# A minibinder against diaminopimelate epimerase

The target is diaminopimelate epimerase from Clostridia.

Target sequence: MNSTICRTKTVNLGKPILIPCLIPVKHKSTPNCINVPFIVNSKCYKVTAISFGSPHGAVFVDDVDSVDVQKAGPALGTHSLFPKGANIVFIQVLTREAIKARLWHLEKGESDFTAEAVCVSGVTAIMLHKILTDKAKVYMGENVFQVEPDRRTNEVYLTGPADLLEVQYV

Starting binder sequence: QNFFDDEKTKGMSGEDRELYYDVYSFRDAIREAVKNPEDYSKEEVEILIRGYEEAAKEFKRRGYKIQ

Predicted starting complex, target first:
Amino acid sequence: MNSTICRTKTVNLGKPILIPCLIPVKHKSTPNCINVPFIVNSKCYKVTAISFGSPHGAVFVDDVDSVDVQKAGPALGTHSLFPKGANIVFIQVLTREAIKARLWHLEKGESDFTAEAVCVSGVTAIMLHKILTDKAKVYMGENVFQVEPDRRTNEVYLTGPADLLEVQYV
Amino acid sequence: QNFFDDEKTKGMSGEDRELYYDVYSFRDAIREAVKNPEDYSKEEVEILIRGYEEAAKEFKRRGYKIQ
């Protein structure tokens, strides 16, 4: 085992955008788009919309391995309520400290991860009190990350394998 | 602004806060379906109504009122 396998890095991904018209997502009834029903393929998904570099929709499910991501992902990500499209994360709460998520990327389809999608997953879980602290352990693809929003600044910190985060932030 | 601050749900538990958003988000979706009936199938409207009824029943059982 060499030290590079254990090496981690923390990056600041900045502030999420939750204001519906800035994401954009079509939503007016509450200040933020939280648990808004999207009906696709005769199923109802409660979508929370957040922009981190690009629009994302977050959906909590009982078991991410039961989700037909190839069908539900594009249907939700190209839904008319997202006028410019969105990436979709399907999130399973594992414990009060950890979640598992699967990503459907608007341009790439199902993907292992993006730094932004990991942060959306963790932030949404903390915001909806699925994770009761300000640190969320996030399993996505074959990787484990930590997402830590700062309540004072709204900035979100991502910790994970240095090799993976250096590639995305080089 | 701050994604942890929401005046409407201040003081609610995480579960109660989620029910609040469910109630109002489903109600809004039903209102949109009434305004745009050609955009929704009958089955879709029934799904929205059941989602609202489930969330509203539990929200009221926990002592909240729906305005």

Every structure and effect on binding here is predicted and scored by a model rather than measured.

## The N-terminal loop and helix 1

Round 1 pairs Phe3→Tyr in the binder's N-terminal loop with Glu18→Asp in helix 1, and predicted affinity is essentially unchanged. Tyr3 still lies against target Pro16, Leu18 and Asn154 but leaves Val123 and Pro149. Asp18 keeps the hydrogen bond to target Asn35 and the salt bridge to Lys130, and adds a bridge to Lys46. A loss and a gain may be cancelling. The starting design remains the incumbent.

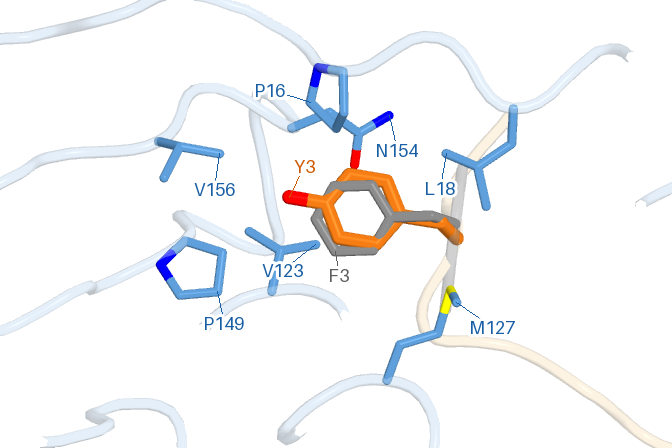
Phe3→Tyr near target Pro16, Leu18, Val123 and Pro149, with the old side chain gray, the new one orange and target residues blue. In every panel, a dashed line is a polar contact in that particular model; only those that persist from model to model count as bonds in the text.

Round 2 makes a single substitution in helix 1, Asp28→Gly, and is superior by the score. The aspartate rested against target Ser29, which glycine hardly reaches. No new contact explains the gain, though it may help to remove a carboxylate that had no charged partner on the target. Gly28 is carried forward.

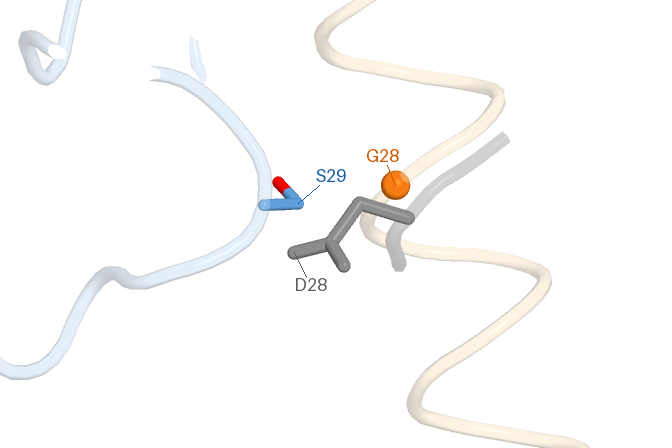
Asp28→Gly beside target Ser29.

In round 3, Glu18→Asp with Phe26→Tyr is expected to reduce affinity. Asp18 holds target Lys130 but here loses the hydrogen bond to Asn35. Further along helix 1, Tyr26 covers target Pro37 and Cys44 as the phenylalanine did, but gives up Lys46. Either loss could be responsible.

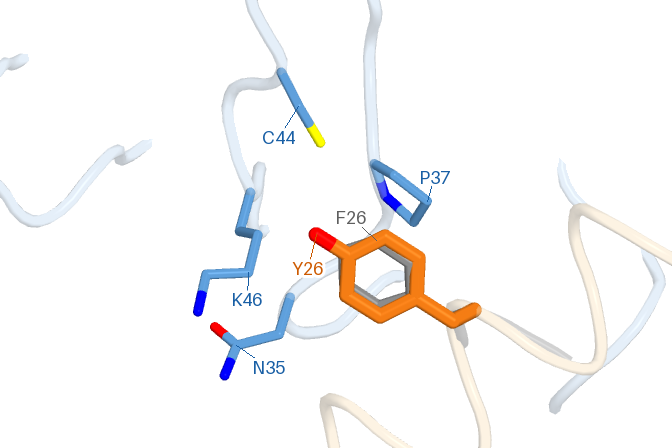
Phe26→Tyr with target Asn35, Pro37, Cys44 and Lys46.

Round 4 combines Phe3→Gln in the loop with Ser25→Tyr in helix 1, and the result is far inferior by the score. In the incumbent, Phe3 sits among target Pro16, Leu18, Val123 and Met127, while Ser25 hydrogen-bonds to the backbone of target Ile34. The variant cannot be placed reliably, so its contacts are unknown. A polar amide on a hydrophobic patch and a large ring at a close backbone approach are both plausible liabilities.

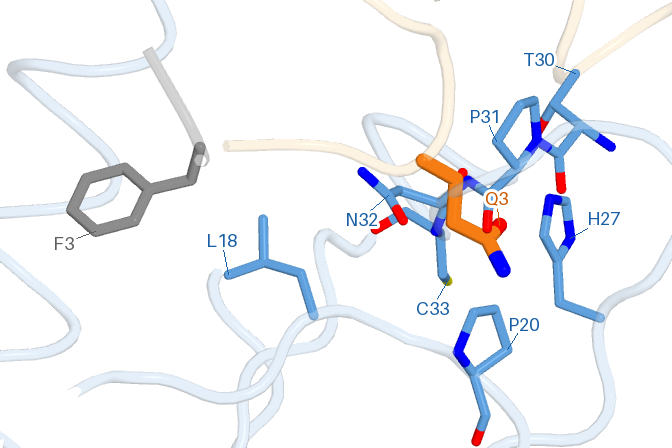
Phe3→Gln, with the variant laid onto the earlier design's pose and target Leu18, Pro20, His27 and Thr30 among the residues drawn.

Round 5 tries Arg17→Tyr and Phe26→Arg, both in helix 1, and is expected to reduce affinity sharply. Tyr17 lies against target Leu128 and His129 without the arginine's hydrogen bond to the Met127 backbone. Arg26 retains only Pro37 of the target patch the phenyl ring covered, and it brings positive charge toward Lys46, which is probably unwelcome. Elsewhere, binder Asp22 loses its bond to target Asn35, and binder Ile47 comes off target Cys44.

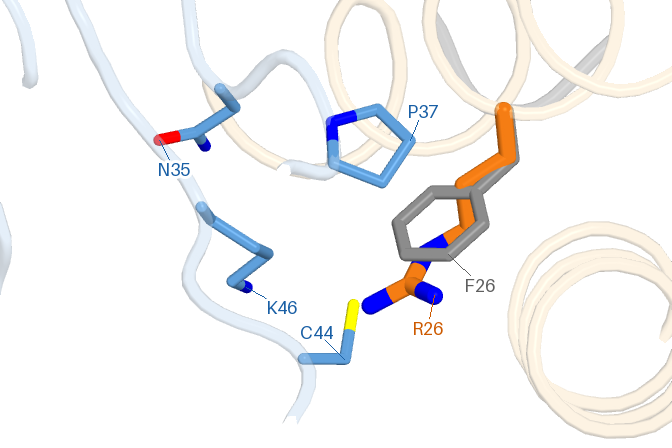
Phe26→Arg with target Asn35, Pro37, Cys44 and Lys46.

## The acidic side chains and their neighbours

Round 6 introduces Asp22→Asn in helix 1 and Glu44→Trp in helix 2. By the score, the pair is greatly inferior. Asn22 still hydrogen-bonds to target Asn35, but the neutral amide loses both the salt bridge and the packing with Lys46. Trp44 touches target Ile39, as the glutamate did. The missing charge pair is the more visible explanation, although the tryptophan may contribute.

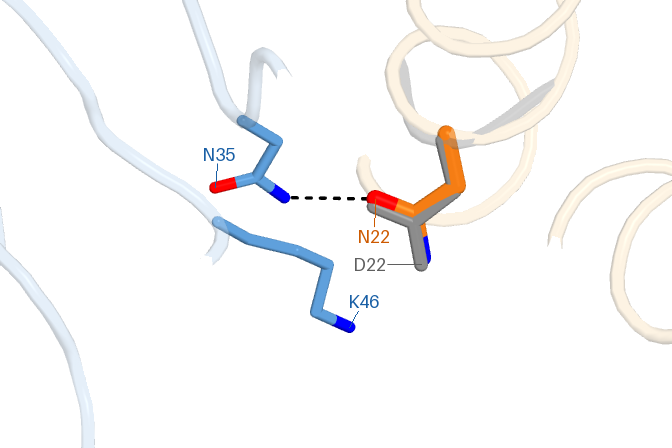
Asp22→Asn with target Asn35 and Lys46.

Round 7 couples Phe4→Leu in the loop with Glu18→Asp, which together are expected to enhance affinity. Neither residue changes partners: Leu4 meets target Ile126, Met127, Pro149 and Arg151, and Asp18 engages target Asn35 and Lys130. The differences lie nearby. Binder Asp5 gains a salt bridge to target Arg151, binder Asn2 a hydrogen bond to target Asn154, and binder Arg17 a contact with target Leu128, while binder Phe3 leaves target Met127. The smaller side chains may let the binder settle differently. Both substitutions join the incumbent.

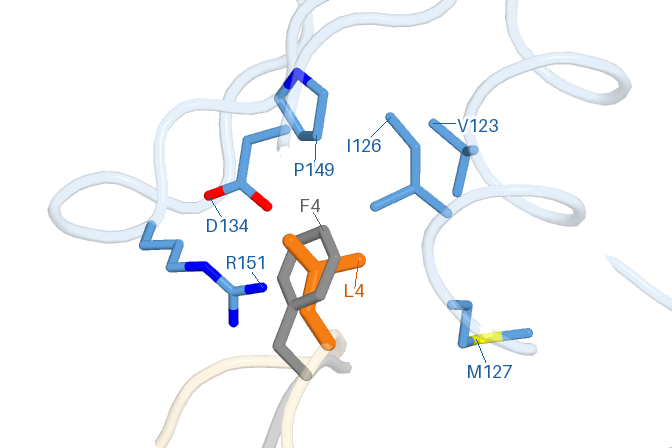
Phe4→Leu among target Ile126, Met127, Pro149 and Arg151.

For round 8, helix 1 takes Arg17→Tyr and Tyr24→Leu, and the variant is inferior by the score. Tyr17 preserves the packing against target Leu128 and His129 but lacks the arginine's hydrogen bond to His129. Binder position 24 only grazes target Thr30 with either side chain, so the lost bond is the likelier cause.

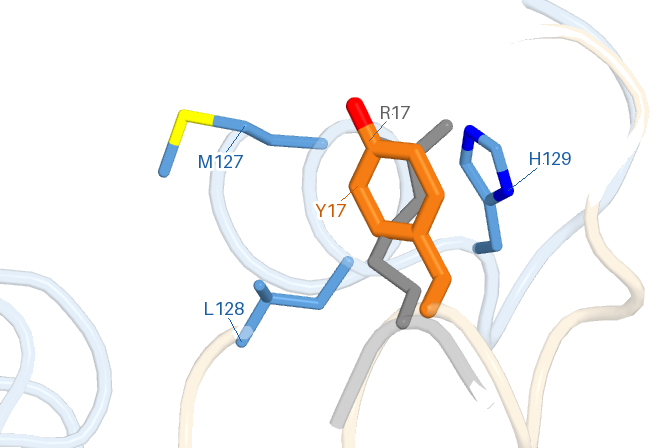
Arg17→Tyr beside target Met127, Leu128 and His129.

Asp18→Asn and Asp22→Phe come together in round 9, with a large reduction in expected affinity. Asn18 turns from target Asn35 and Lys130 to the backbone of Leu128. Phe22 lies against target Asn35 and Lys46 but can offer neither a hydrogen bond nor a charge. Both lysines lose their salt bridges, which suggests that this surface favors acids.

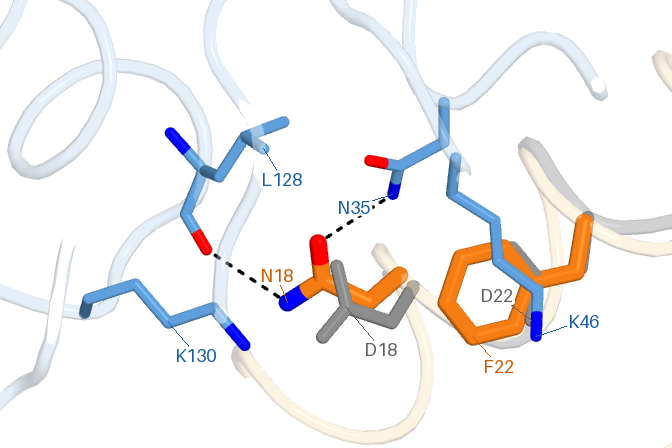
Asp18→Asn and Asp22→Phe with target Asn35, Lys46, Leu128 and Lys130.

## The hydrophobic contacts of the helices and loop

Round 10 changes only Ile47→Ala in helix 2, and it is far inferior by the score. Isoleucine spans target Ile39 and Cys44, whereas alanine scarcely reaches Ile39. Binder Glu43 also loses its hydrogen bond to target Ser42. Nonpolar bulk here appears to hold helix 2 against the target.

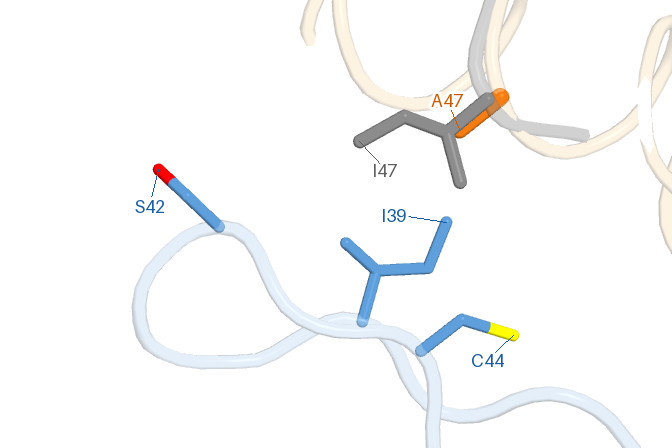
Ile47→Ala with target Ile39, Ser42 and Cys44.

Round 11 makes the reversion Leu4→Phe and scores about level with the incumbent, so Leu4 stays. The ring keeps all the leucine's partners and adds target Val123, while binder Asn2 loses its bond to target Asn154. This patch seems to accept either hydrophobe. That points to Asp18 as the likelier source of the gain in round 7, although it brought no net benefit in the pairings of rounds 1 and 3.

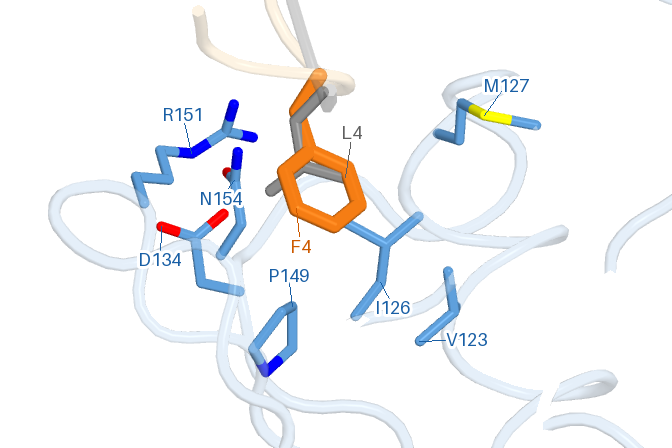
Leu4→Phe among target Val123, Ile126, Met127, Pro149 and Arg151.

In round 12, Asp18→Glu accompanies Leu48→His in helix 2, and affinity is expected to fall steeply. Glu18 makes the same polar contacts as the aspartate, and His48 occupies the leucine's place on target Pro37 and Ile39. Binder Arg17, however, loses its contact with target Leu128 and its bond to His129. Since earlier incumbents carried Glu18, suspicion falls mainly on a polar imidazole facing a nonpolar surface, though the two effects are not separated.

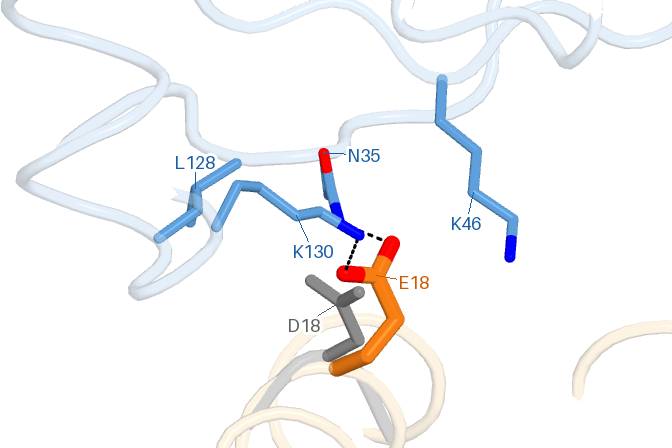
Asp18→Glu with target Asn35, Lys46, Leu128 and Lys130.

Round 13 tests Phe26→Leu alone, which is markedly inferior by the score. Leucine reaches target Pro37 but not Cys44 or Lys46. Binder Asp22 also stops packing against target Lys46, and binder Ile47 against target Cys44. Hydrophobicity is apparently not enough: the broad ring seems to fill the space where both helices meet the target.

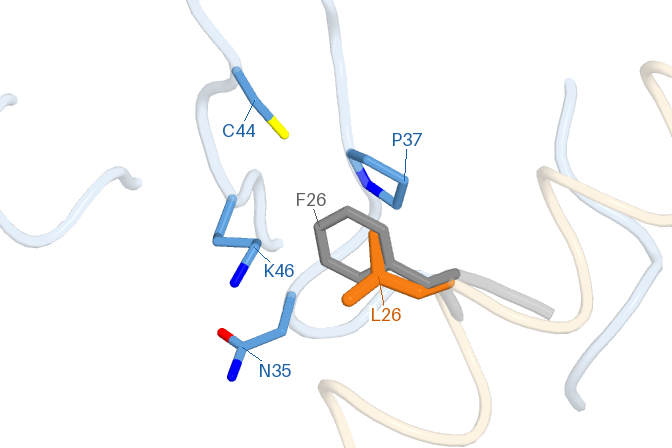
Phe26→Leu with target Asn35, Pro37, Cys44 and Lys46.

Round 14 brings Ser25→Thr and Glu44→Asn, a pair expected to reduce affinity greatly. Thr25 hydrogen-bonds to the backbone of target Asn35, where serine bonded to that of Ile34, and Asn44 stays on target Ile39. Binder Asp18 and Asp22 both lose their bonds to target Asn35, and binder Ala29 leaves target Pro37. The added methyl may push helix 1 out of position, but a role for Asn44 cannot be excluded.

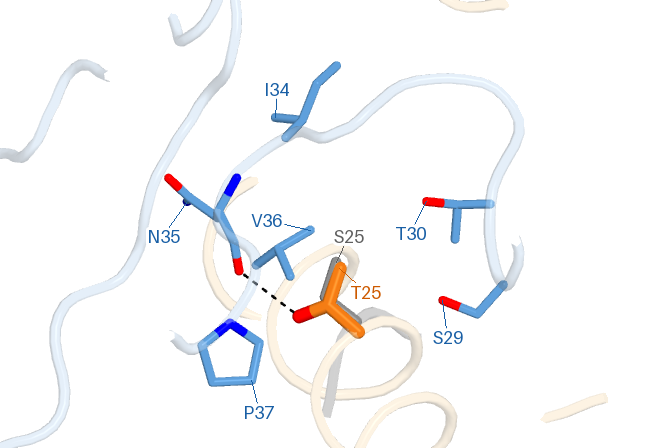
Ser25→Thr near target Ile34, Asn35, Val36 and Pro37.

With Gln1→Leu and Ile47→Phe, round 15 is far inferior by the score. The binder's first residue loses its backbone hydrogen bond to target Asn154. Phe47 keeps target Ile39 but misses Cys44, and binder Asp18 and Asp22 again lose their bonds to target Asn35. Read alongside the alanine result, this suggests that shape matters as well as size at position 47, though Leu1 may share the cost.

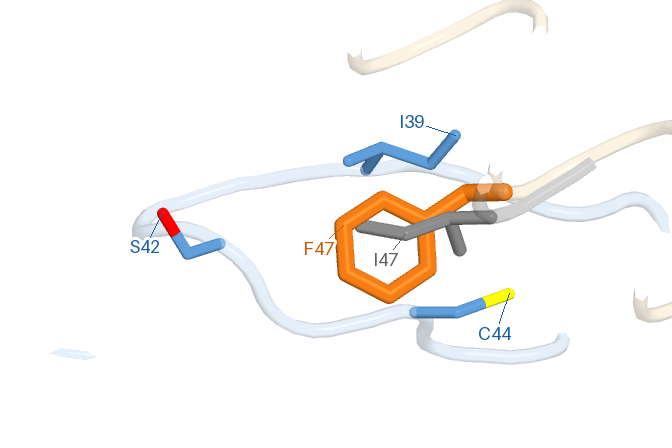
Ile47→Phe with target Ile39, Ser42 and Cys44.

## The rim and the face of helix 1

Round 16 places Asp18→His and Gly28→His on helix 1, and a large reduction in affinity is expected. His18 hydrogen-bonds to target Asn35, Lys130 and the Leu128 backbone, but forms no salt bridge. His28 reaches target His27 and Lys28, where glycine made almost no contact. The extra contacts may fail to repay the lost charge, or bulk at binder position 28 may itself be unfavorable.

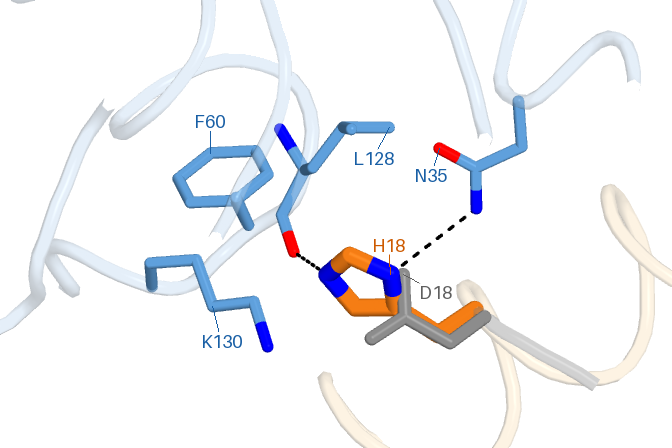
Asp18→His with target Asn35, Phe60, Leu128 and Lys130.

Round 17 alters the loop with Asn2→Ser and Thr9→Val, and is superior by the score. Ser2 gives up the hydrogen bond to the backbone of target Arg151, yet still rests on that residue and bonds to Asn154. The backbone of binder Phe3 gains its own bond to target Asn154. Position 9 has no stable target contact before or after. Serine may let the loop lie closer, or valine may influence its shape indirectly. Both are carried forward.

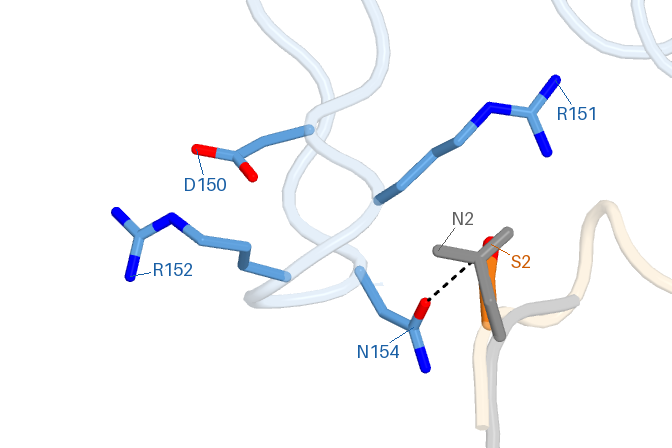
Asn2→Ser beside target Asp150, Arg151, Arg152 and Asn154.

Round 18 combines Asp18→Lys with Phe26→Leu and is expected to reduce affinity severely. Lys18 loses the links to target Asn35 and Lys130 and sets a positive charge close to Lys46. Leu26 touches target Pro37 and Lys46 but misses Cys44, which binder Ile47 also leaves. Leu26 was already very costly alone, so the share due to charge repulsion is uncertain.

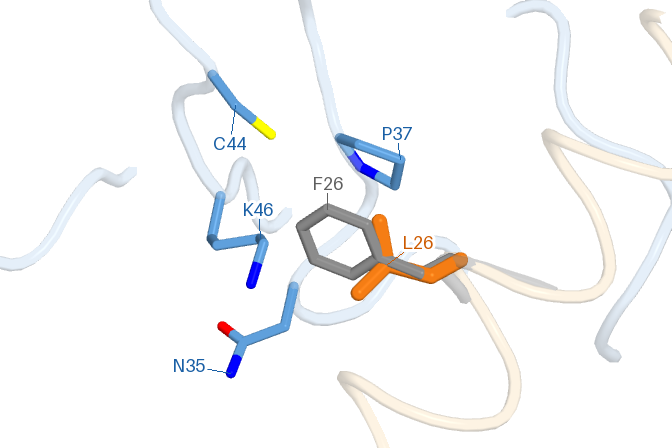
Phe26→Leu beside target Asn35, Pro37, Cys44 and Lys46.

## The whole interface

The best design is the incumbent from round 17, carrying Asn2→Ser, Phe4→Leu, Thr9→Val, Glu18→Asp and Asp28→Gly. It is far superior to the starting design by the score, and its interface is predicted with confidence.

Final binder sequence: QSFLDDEKVKGMSGEDRDLYYDVYSFRGAIREAVKNPEDYSKEEVEILIRGYEEAAKEFKRRGYKIQ

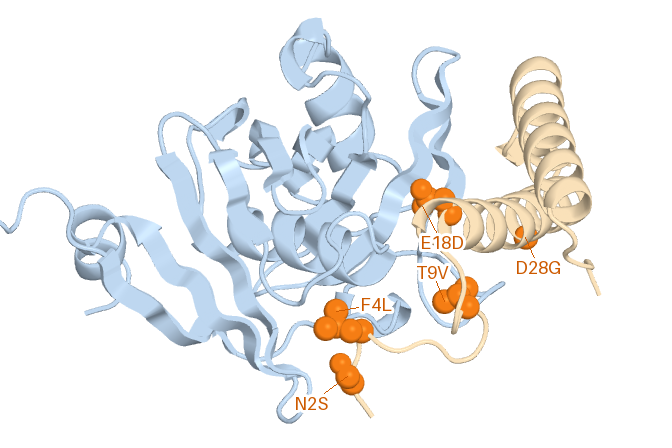
The final complex, with the target pale blue, the binder pale orange and the side chains that differ from the start as orange spheres.

The predictions favor a well-fitted hydrophobic centre over target Pro37, Ile39 and Cys44, supplied by binder Phe26, Ile47 and Leu48. The evidence is firmest for Phe26 and Ile47, since shrinking either alone greatly reduces expected affinity.

The evidence at the polar positions comes from paired substitutions and is less certain. It favors aspartates at binder positions 18 and 22, facing target Lys130 and Lys46 and sharing Asn35. It also favors binder Arg17, bonded to target His129, and a small serine at position 25 against the backbone of target Ile34.

In the binder's loop, the favored arrangement has Phe3 on target Pro16, Leu18 and Val123, and either leucine or phenylalanine at position 4. Binder Ser2 and Asp5 add polar links to target Asn154 and Arg151. At position 28, glycine scores best of the residues tried.

The predictions argue against polar or poorly shaped side chains in the hydrophobic centre, neutral or positive replacements for the acids at 18 and 22, and added bulk at binder positions 25 and 28.